# Fitting a minibinder to the helical face of an anti-sigma factor antagonist

The surface covered by the binder was a mostly helical face of the anti-sigma factor antagonist from Desulfatirhabdium butyrativorans. It comprised a hydrophobic patch, a row of serines, and a rim of lysines and arginines. The binder was a 93-residue miniprotein with three helices. Every structure and every change in binding described here was computed rather than measured.

Target sequence: MRIDTRKSDDLLIITPLDNRIDASIAPDFKGHMLNWIHEGNSRILLDLYHVEFIDSSGLSVLVSTLKALAGRGELMLCSICETVMNLFRLTRMDRIFKIYPSVEEALKVIKENHQKE

Starting binder sequence: EEEEEEEEEEVEDFLSFAIKQFKEMYMDPKEEENESEEDYYLRYLFSLFFYLILLLRAIAKEFGVSEEEEEEAFEKLADEFEKLLWFLIEDDQ

Computed backbone of the complex, before any changes:
């Protein structure tokens, strides 16, 4: 699968370029996420701007990634289209994940939190 | 009529999605490469949840359950599913 990455301070911003996160790419996606976590990235923002479809395999990867970061960091999501957001509401993923409207909005919140340090 | 047609299209879209998820689990639920038992379990739980929602809607339609009663039943089902997700996320590794 094709993925862009960039860093902003201690935040790893991950942007999948595929339009679908489904069974065909879910194992590869999980492998990348776990590798980044094992490399020491504990604060991850997943930018879903290009994603138009997620199936049960894709949802499983998101939950597995969140679990891998539990107590060690955080996984945040942003830029979720309405079709995928409806799926998130149906499956309570919108209550489990921190979701922002865009990368810009997520970065605003993250910068405000860092000012306390 | 338009309202009924829109509702029917929404149900078919979700039904098609849920059937696809269920078929993928039925056809080969454990042969995805690099899939742990935990990953299989999560994928299976999402597929089962989609199927249960379909059953709930079918039963509500068959028995003429009010929209309010159907929504309440859905919220209870979703509450239990969310509890299971939190349990899995917070389980000690």

Each candidate carried one or more replacements in the template, meaning the best design up to that point. Residues below belong to the binder unless marked as the target's.

## The third helix and the hydrophobic patch

The first candidate was F81H+L88Y+I89L, all in the third helix. F81 had rested against target T91, L88 had made a backbone hydrogen bond to target K67, and I89 had contacted target V63, L66 and I96. According to the prediction, this candidate bound better than the starting design, and it became the template.

H81 stayed against target T91 and added a hydrogen bond to its backbone, which a phenylalanine side chain cannot make. Y88 kept its backbone bond while spreading over target V63, S64 and K67, and L89 added contact with target K67. These gains probably outweighed contacts lost at F17, E38 and D39, though no single replacement could be credited.

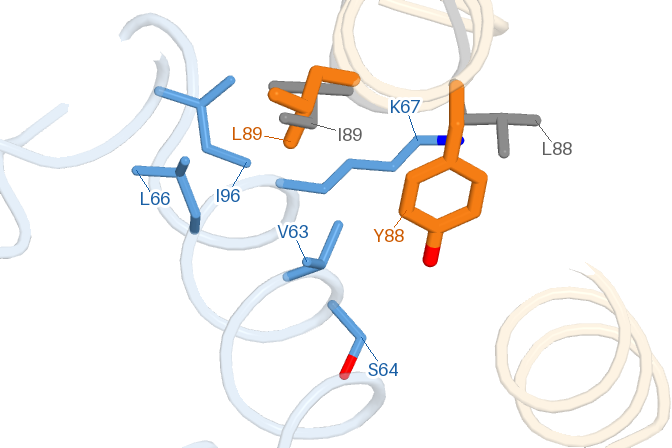
I89L and L88Y beside target V63, S64, L66, K67 and I96, with old side chains gray, new ones orange and target residues blue. Only one of the repeated predictions is pictured each time, with dashes for its possible hydrogen bonds; a bond that most other predictions lack is treated as absent in the text.

F46Y+A78D changed two helices at once. F46, in the second, had sat among target S56, L59, V63, T91 and M93, while A78, in the third, had touched target R92. Following these replacements, the complex was predicted to be far less stable, and the template was kept. No reliable binding arrangement emerged. Burying a tyrosine hydroxyl in a largely nonpolar pocket may have been costly, but the aspartate could also have contributed.

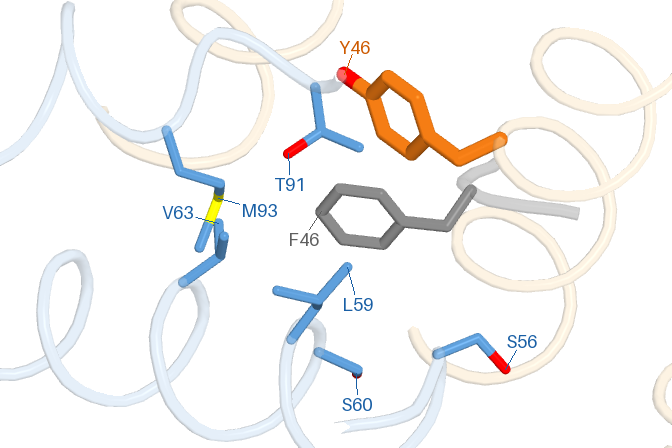
F46Y laid onto the template's pose, among target S56, L59, S60, V63, T91 and M93.

In D39G+F46V+D79N, the same pocket residue changed along with two aspartates. D39 had formed a salt bridge with target K30 and a backbone hydrogen bond to target S60, and D79 had paired with target R92. The computed result was a large regression from the template.

V46 reached only target S56 and L59, G39 lost its salt bridge, and N79 held target R92 by a hydrogen bond alone. An underfilled pocket and weaker charge pairing were both plausible causes, and glycine also tends to destabilize helices.

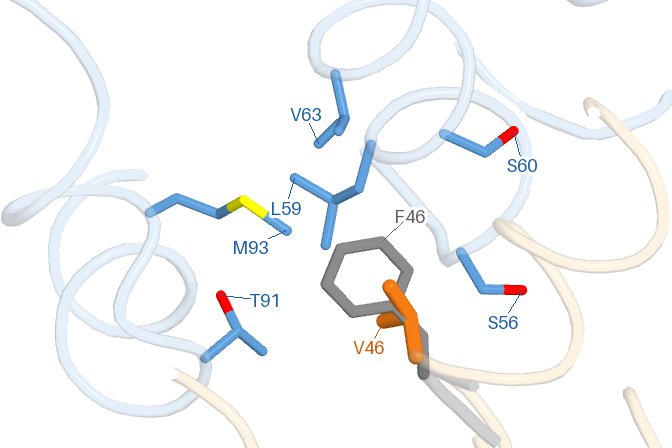
F46V among target S56, L59, S60, V63, T91 and M93.

## The charged rim and its neighbors

D79E+E82N+L85S ran along the third helix. D79 had paired with target R92, E82 with target R92 and R95, and L85 had only grazed target V63, T91 and I96. When modeled, the combination appeared to impair binding severely, and it was dropped. The binder could not be placed with confidence. Removing the charge that served both arginines was one possible cause, and putting serine beside nonpolar surface was another.

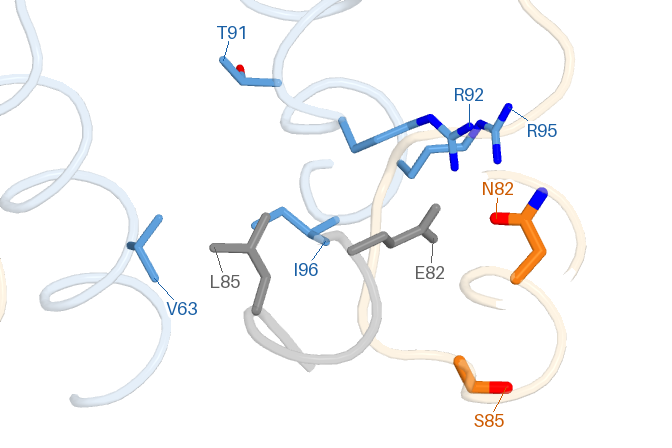
E82N and L85S laid onto the template's pose, near target V63, T91, R92, R95 and I96.

E24V+L42E+E75D altered one residue in each helix. E24 had brushed target D55, L42 had lain against target S60 and V63, and E75 had formed a salt bridge with target R92. The prediction had this candidate binding far worse than the template. There was no trustworthy pose to inspect, but L42E was a reasonable suspect, because a carboxylate pressed against valine gives up water without gaining a partner.

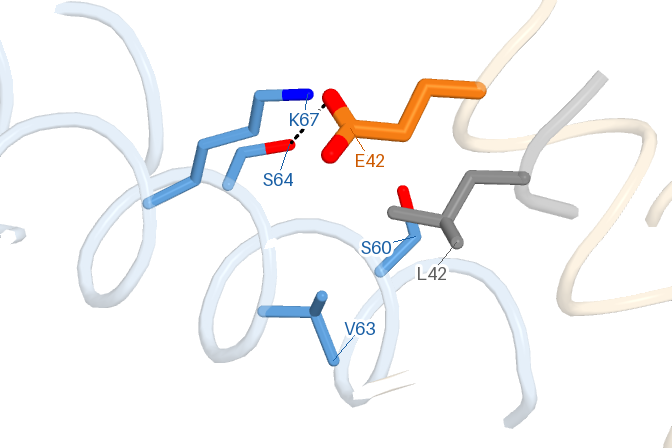
L42E near target S60, V63, S64 and K67.

Next came F14M+D39N+D79E. F14, in the first helix, had touched target L90, while D39 and D79 had paired with target K30 and R92, respectively. After these replacements, the modeled complex was about equally stable, so the template stayed.

M14 made no lasting contact and E79 scarcely reached target R92, but N39 hydrogen-bonded to target K30 and S64. Either the new bonds offset the losses, or the lost contacts had been worth little.

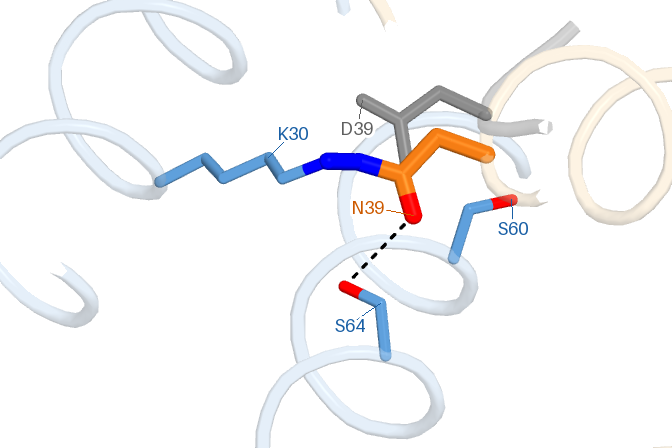
D39N with target K30, S60 and S64.

F17S+E33D+L89A involved the first helix, a loop and the third helix. F17 had lightly touched target L87, E33 had no regular partner, and L89 had nestled among target V63, L66, K67 and I96. In predicted binding, this was a step back from the template.

A89 retained only target L66. Since the other two positions had offered little contact, the loss of leucine's bulk was the likeliest explanation, although F17S might also have disturbed the binder's own fold.

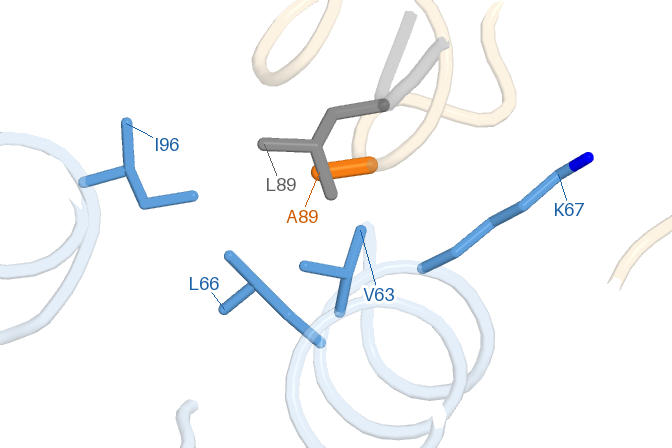
L89A beside target V63, L66, K67 and I96.

## The second helix along the serine row

R43E+S47E+L55K lay wholly in the second helix. R43 had stretched across target S56, S57 and S60, S47 had just reached target S56, and L55 had made no steady contact. In the model, this set appeared to weaken binding greatly, and it was discarded.

The binder shifted on the target. E43 formed a salt bridge with target K30, and E47 hydrogen-bonded to target S57. Meanwhile, D39 lost its own bridge to that lysine, and L42 left target S60 and V63. The new polar contacts seemed to have come at the expense of a better overall fit.

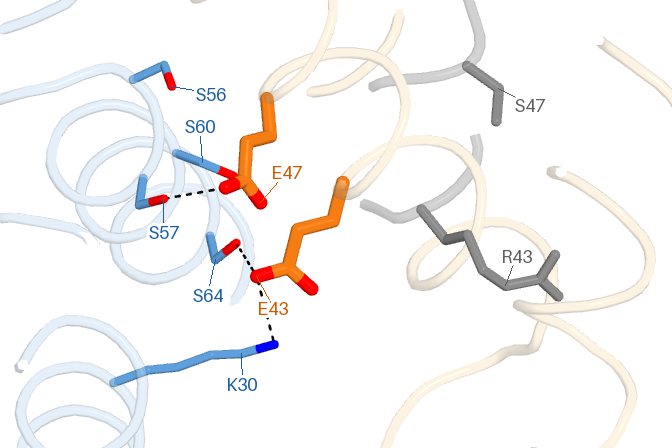
R43E and S47E with target K30, S56, S57, S60 and S64, the old binder laid onto the new pose.

K20W+F46M combined a first-helix position that had no steady target contact with the phenylalanine seated among target S56, L59, V63, T91 and M93. This candidate was predicted to bind worse than the template.

W20 found no partner, and M46 kept target S56, V63 and M93 but lost target L59 and T91. Hydrophobicity alone was apparently insufficient, as the flexible methionine covered less of the pocket than the ring had. An indirect effect of K20W could not be excluded.

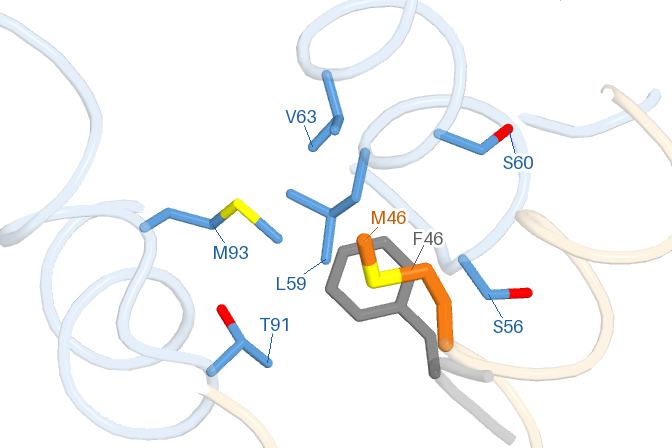
F46M among target S56, L59, S60, V63, T91 and M93.

## Around target L90 and R92

A78S was tried alone, at the alanine that had touched target R92. With this replacement, the complex was computed to be about as stable as before, and the template stood. S78 touched the same arginine, while I53 lost contact with target L90. The added hydroxyl made no hydrogen bond to the target, which may explain why it brought no benefit.

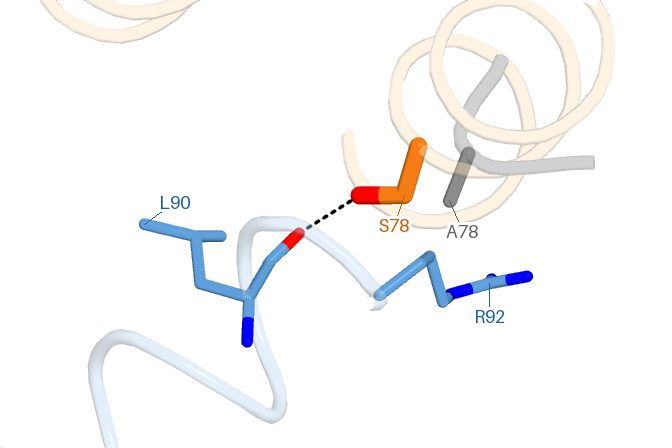
A78S beside target L90 and R92.

F14W enlarged the first-helix ring that had leaned on target L90. The modeled result was essentially no change from the template, which was retained. W14 made no persistent target contact. Together with the earlier methionine, this suggested that the contact at position 14 was dispensable.

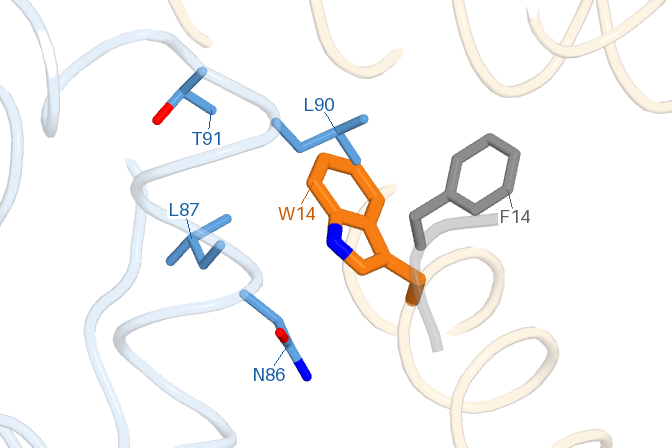
F14W near target N86, L87, L90 and T91.

## From the serine row to target K67

R43L+A78S paired the serine replacement with a change in the second helix. R43 had lain over target S56, S57 and S60, and A78 against target R92. Modeled together, the two appeared to enhance binding, and both were carried into the new template.

L43 contacted target S56 and S57 and made a backbone hydrogen bond to target S60, while S78 still touched target R92. Because A78S alone had been neutral, R43L probably supplied the gain. The arginine had formed no salt bridge with the target, so leucine may have covered similar surface without confining a flexible, charged side chain.

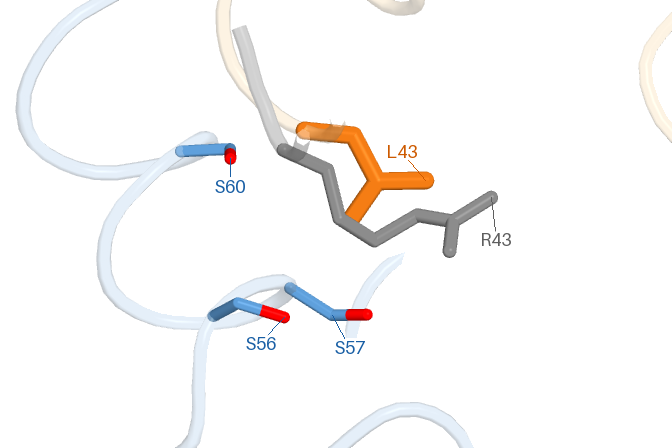
R43L against target S56, S57 and S60.

L42Y+Y88L exchanged two side chains facing the same target helix. L42 had contacted target S60, V63 and S64, and Y88 had covered target V63 and K67. By the prediction, this candidate bound less well than the template.

Y42 touched only what leucine had already reached, whereas L88 kept the backbone bond to target K67 but lost the packing. The ring therefore seemed more useful at position 88. D91 also lost its backbone bond to that lysine.

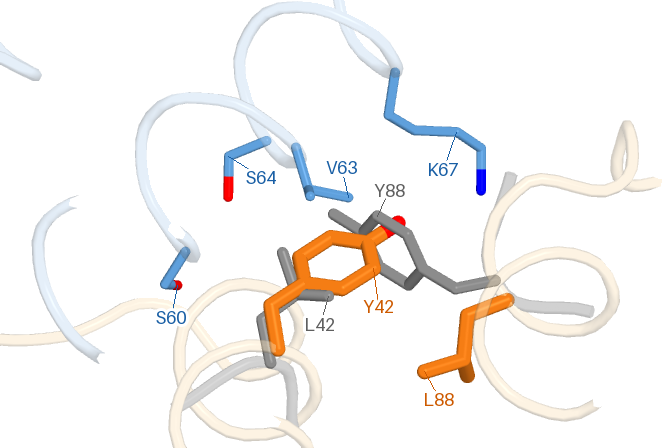
L42Y and Y88L with target S60, V63, S64 and K67.

## The basic residues and the surface between them

E38D+E82K shortened one acidic side chain and reversed the charge of another. E38, in the second helix, had paired with target K67, and E82 with target R92 and R95. Following the two replacements, the predicted complex was much less stable, and neither was kept. No dependable pose was found. A lysine facing two arginines would be expected to repel them, and this reading agreed with the earlier candidate containing E82N, though neither isolated position 82.

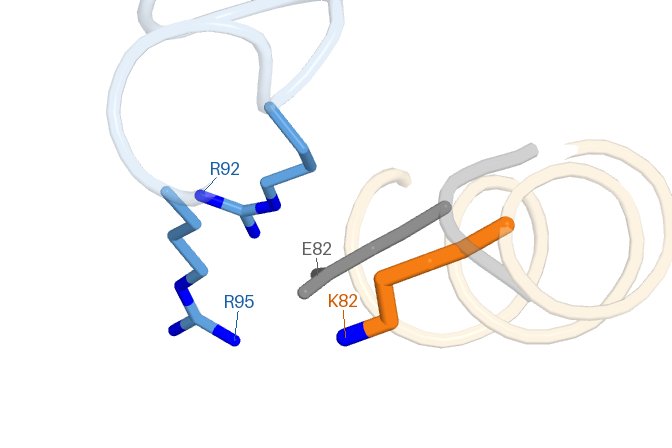
E82K facing target R92 and R95.

L43E+F50I returned to the second helix. L43 had lain along target S56 and S57 with a backbone bond to target S60, and F50 had pressed on target L59, L87 and T91. Computed binding fell far below that of the template.

E43 hydrogen-bonded to target S57 but lost the backbone bond, and I50 reached only target T91. Lost aromatic coverage and an unpaired charge were both plausible costs. Glutamate at position 43 had now appeared in two large setbacks, each time with other replacements.

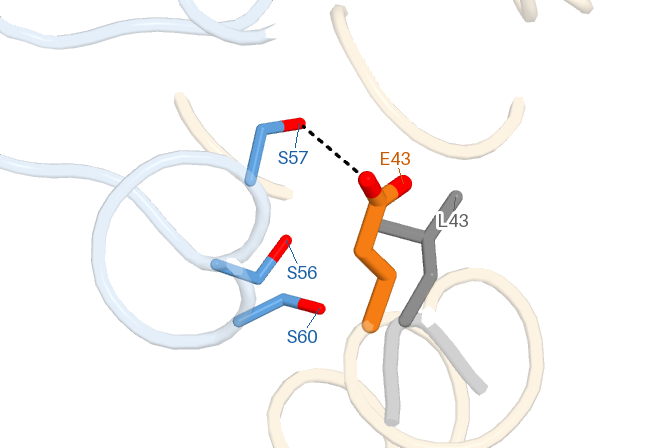
L43E against target S56, S57 and S60.

In D39E+L85V+L89R, the old aspartate had paired with target K30, L85 had touched target V63, and L89 had sat among target V63, L66, K67 and I96. As modeled, this combination appeared to impair binding badly, and the template remained. The pose was too uncertain to interpret, but arginine at position 89 would have brought a positive charge into a nonpolar site beside a lysine, making it the leading suspect.

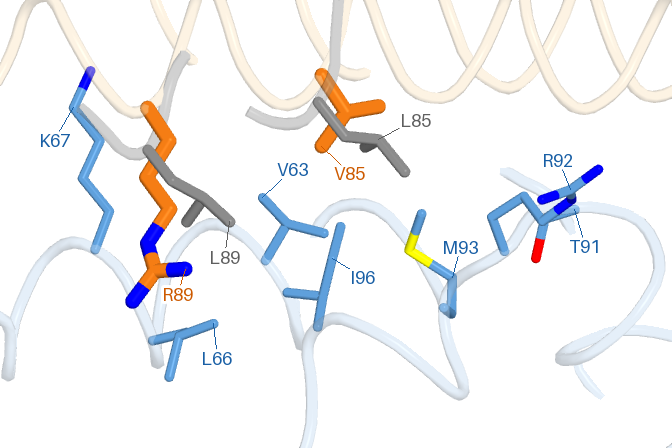
L89R and L85V near target V63, L66, K67, T91, R92, M93 and I96.

## The N-terminal loop and the approach to target R92

E9P placed proline in the binder's acidic N-terminal loop, where E9 had made no steady contact with the target. According to the prediction, it bound much as the template did, and it was not adopted. P9 likewise found no partner, so restricting the backbone here probably mattered little to the interface.

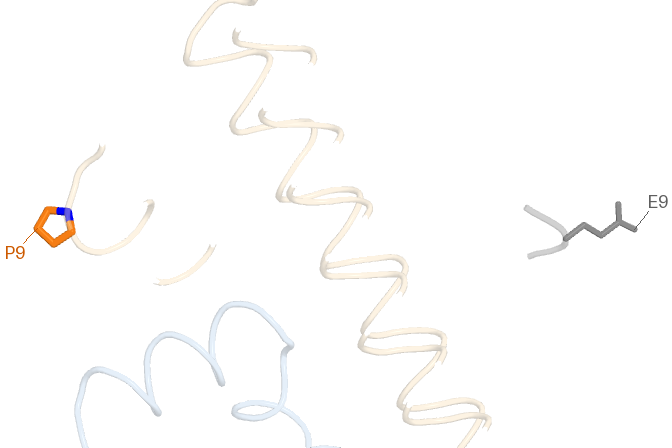
E9P with the old binder laid onto the new pose and no target residue close enough to draw.

S78E+D79W changed two neighbors in the third helix. S78 had touched target R92, and D79 had formed a salt bridge with it. After this change, the modeled complex was less stable, and the template was kept.

E78 took up a salt bridge with target R92, and W79 lay against that arginine. However, the bridge from position 79 disappeared, as did those from E75 to target R92 and from E82 to target R95. The new pairing apparently could not repay the disruption of the existing network.

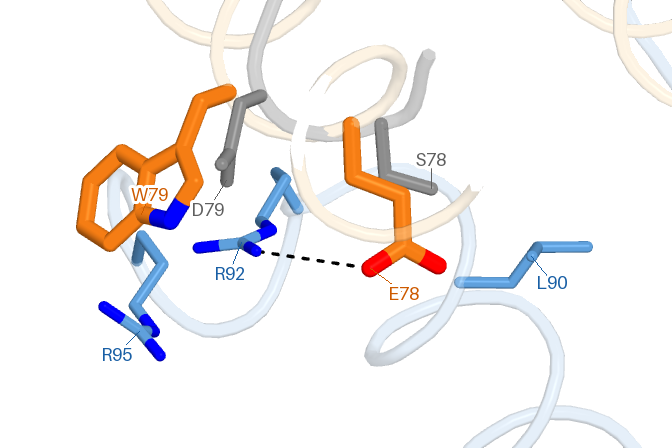
S78E and D79W with target L90, R92 and R95.

S78Q put a longer, neutral side chain in place of the serine that had rested on target R92. The predicted result was an improvement on the template, and the replacement was adopted.

Q78 kept that contact and hydrogen-bonded to the backbone of target R89 and L90, although E75 lost its salt bridge with target R92. As the only replacement, it could be credited directly. Glutamine probably had the reach that serine lacked, along with an amide that can donate hydrogen bonds, as alanine and glutamate side chains cannot.

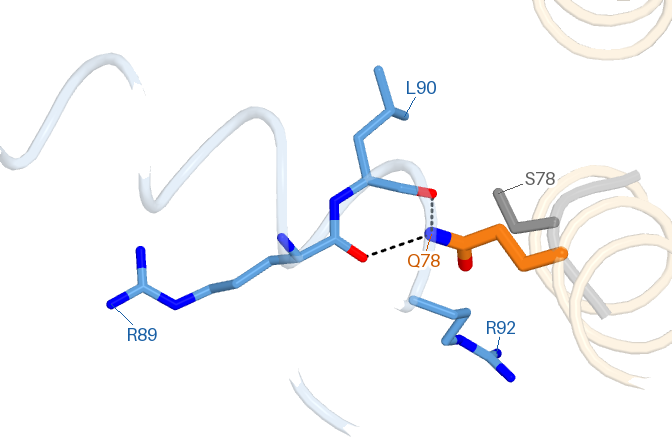
S78Q with target R89, L90 and R92.

## The interface as a whole

The best design carried R43L+A78Q+F81H+L88Y+I89L relative to the start. It was predicted to bind far better than the starting binder, and its interface was modeled with confidence.

Final binder sequence: EEEEEEEEEEVEDFLSFAIKQFKEMYMDPKEEENESEEDYYLLYLFSLFFYLILLLRAIAKEFGVSEEEEEEAFEKLQDEHEKLLWFYLEDDQ

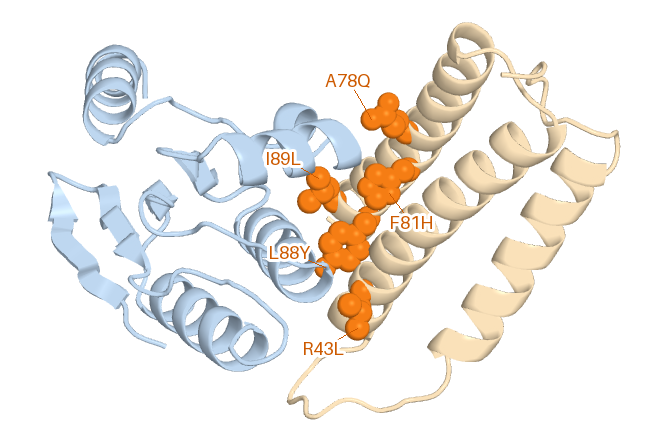
The whole final complex, with the target pale blue, the binder pale orange and side chains that differ from the start as orange spheres.

The predictions favored a broad hydrophobic center built from the second and third helices. This meant phenylalanine at 46 and 50, leucine at 42 and 89 around target V63, and tyrosine at 88 across target V63, S64 and K67. Leucine was also preferred at 43, over the serine row. F49, I53, F74 and W86 added nonpolar contacts but were never varied.

At the edges, the favored side chains were glutamine at 78 and histidine at 81, both hydrogen-bonded to the target's backbone between R89 and T91. Acidic residues met the basic rim: E82 faced target R92 and R95, while D39 and D79 appeared more negotiable. Positions 9 and 14 tolerated what was tried.

The predictions argued against shrinking the side chains at 46, 50 or 89, adding a hydroxyl at 46, placing charge at 42, 43 or 89, and removing the negative charge at 82. Most of these lessons came from combined replacements, so they were less certain than the preference for glutamine at 78, which was tested alone.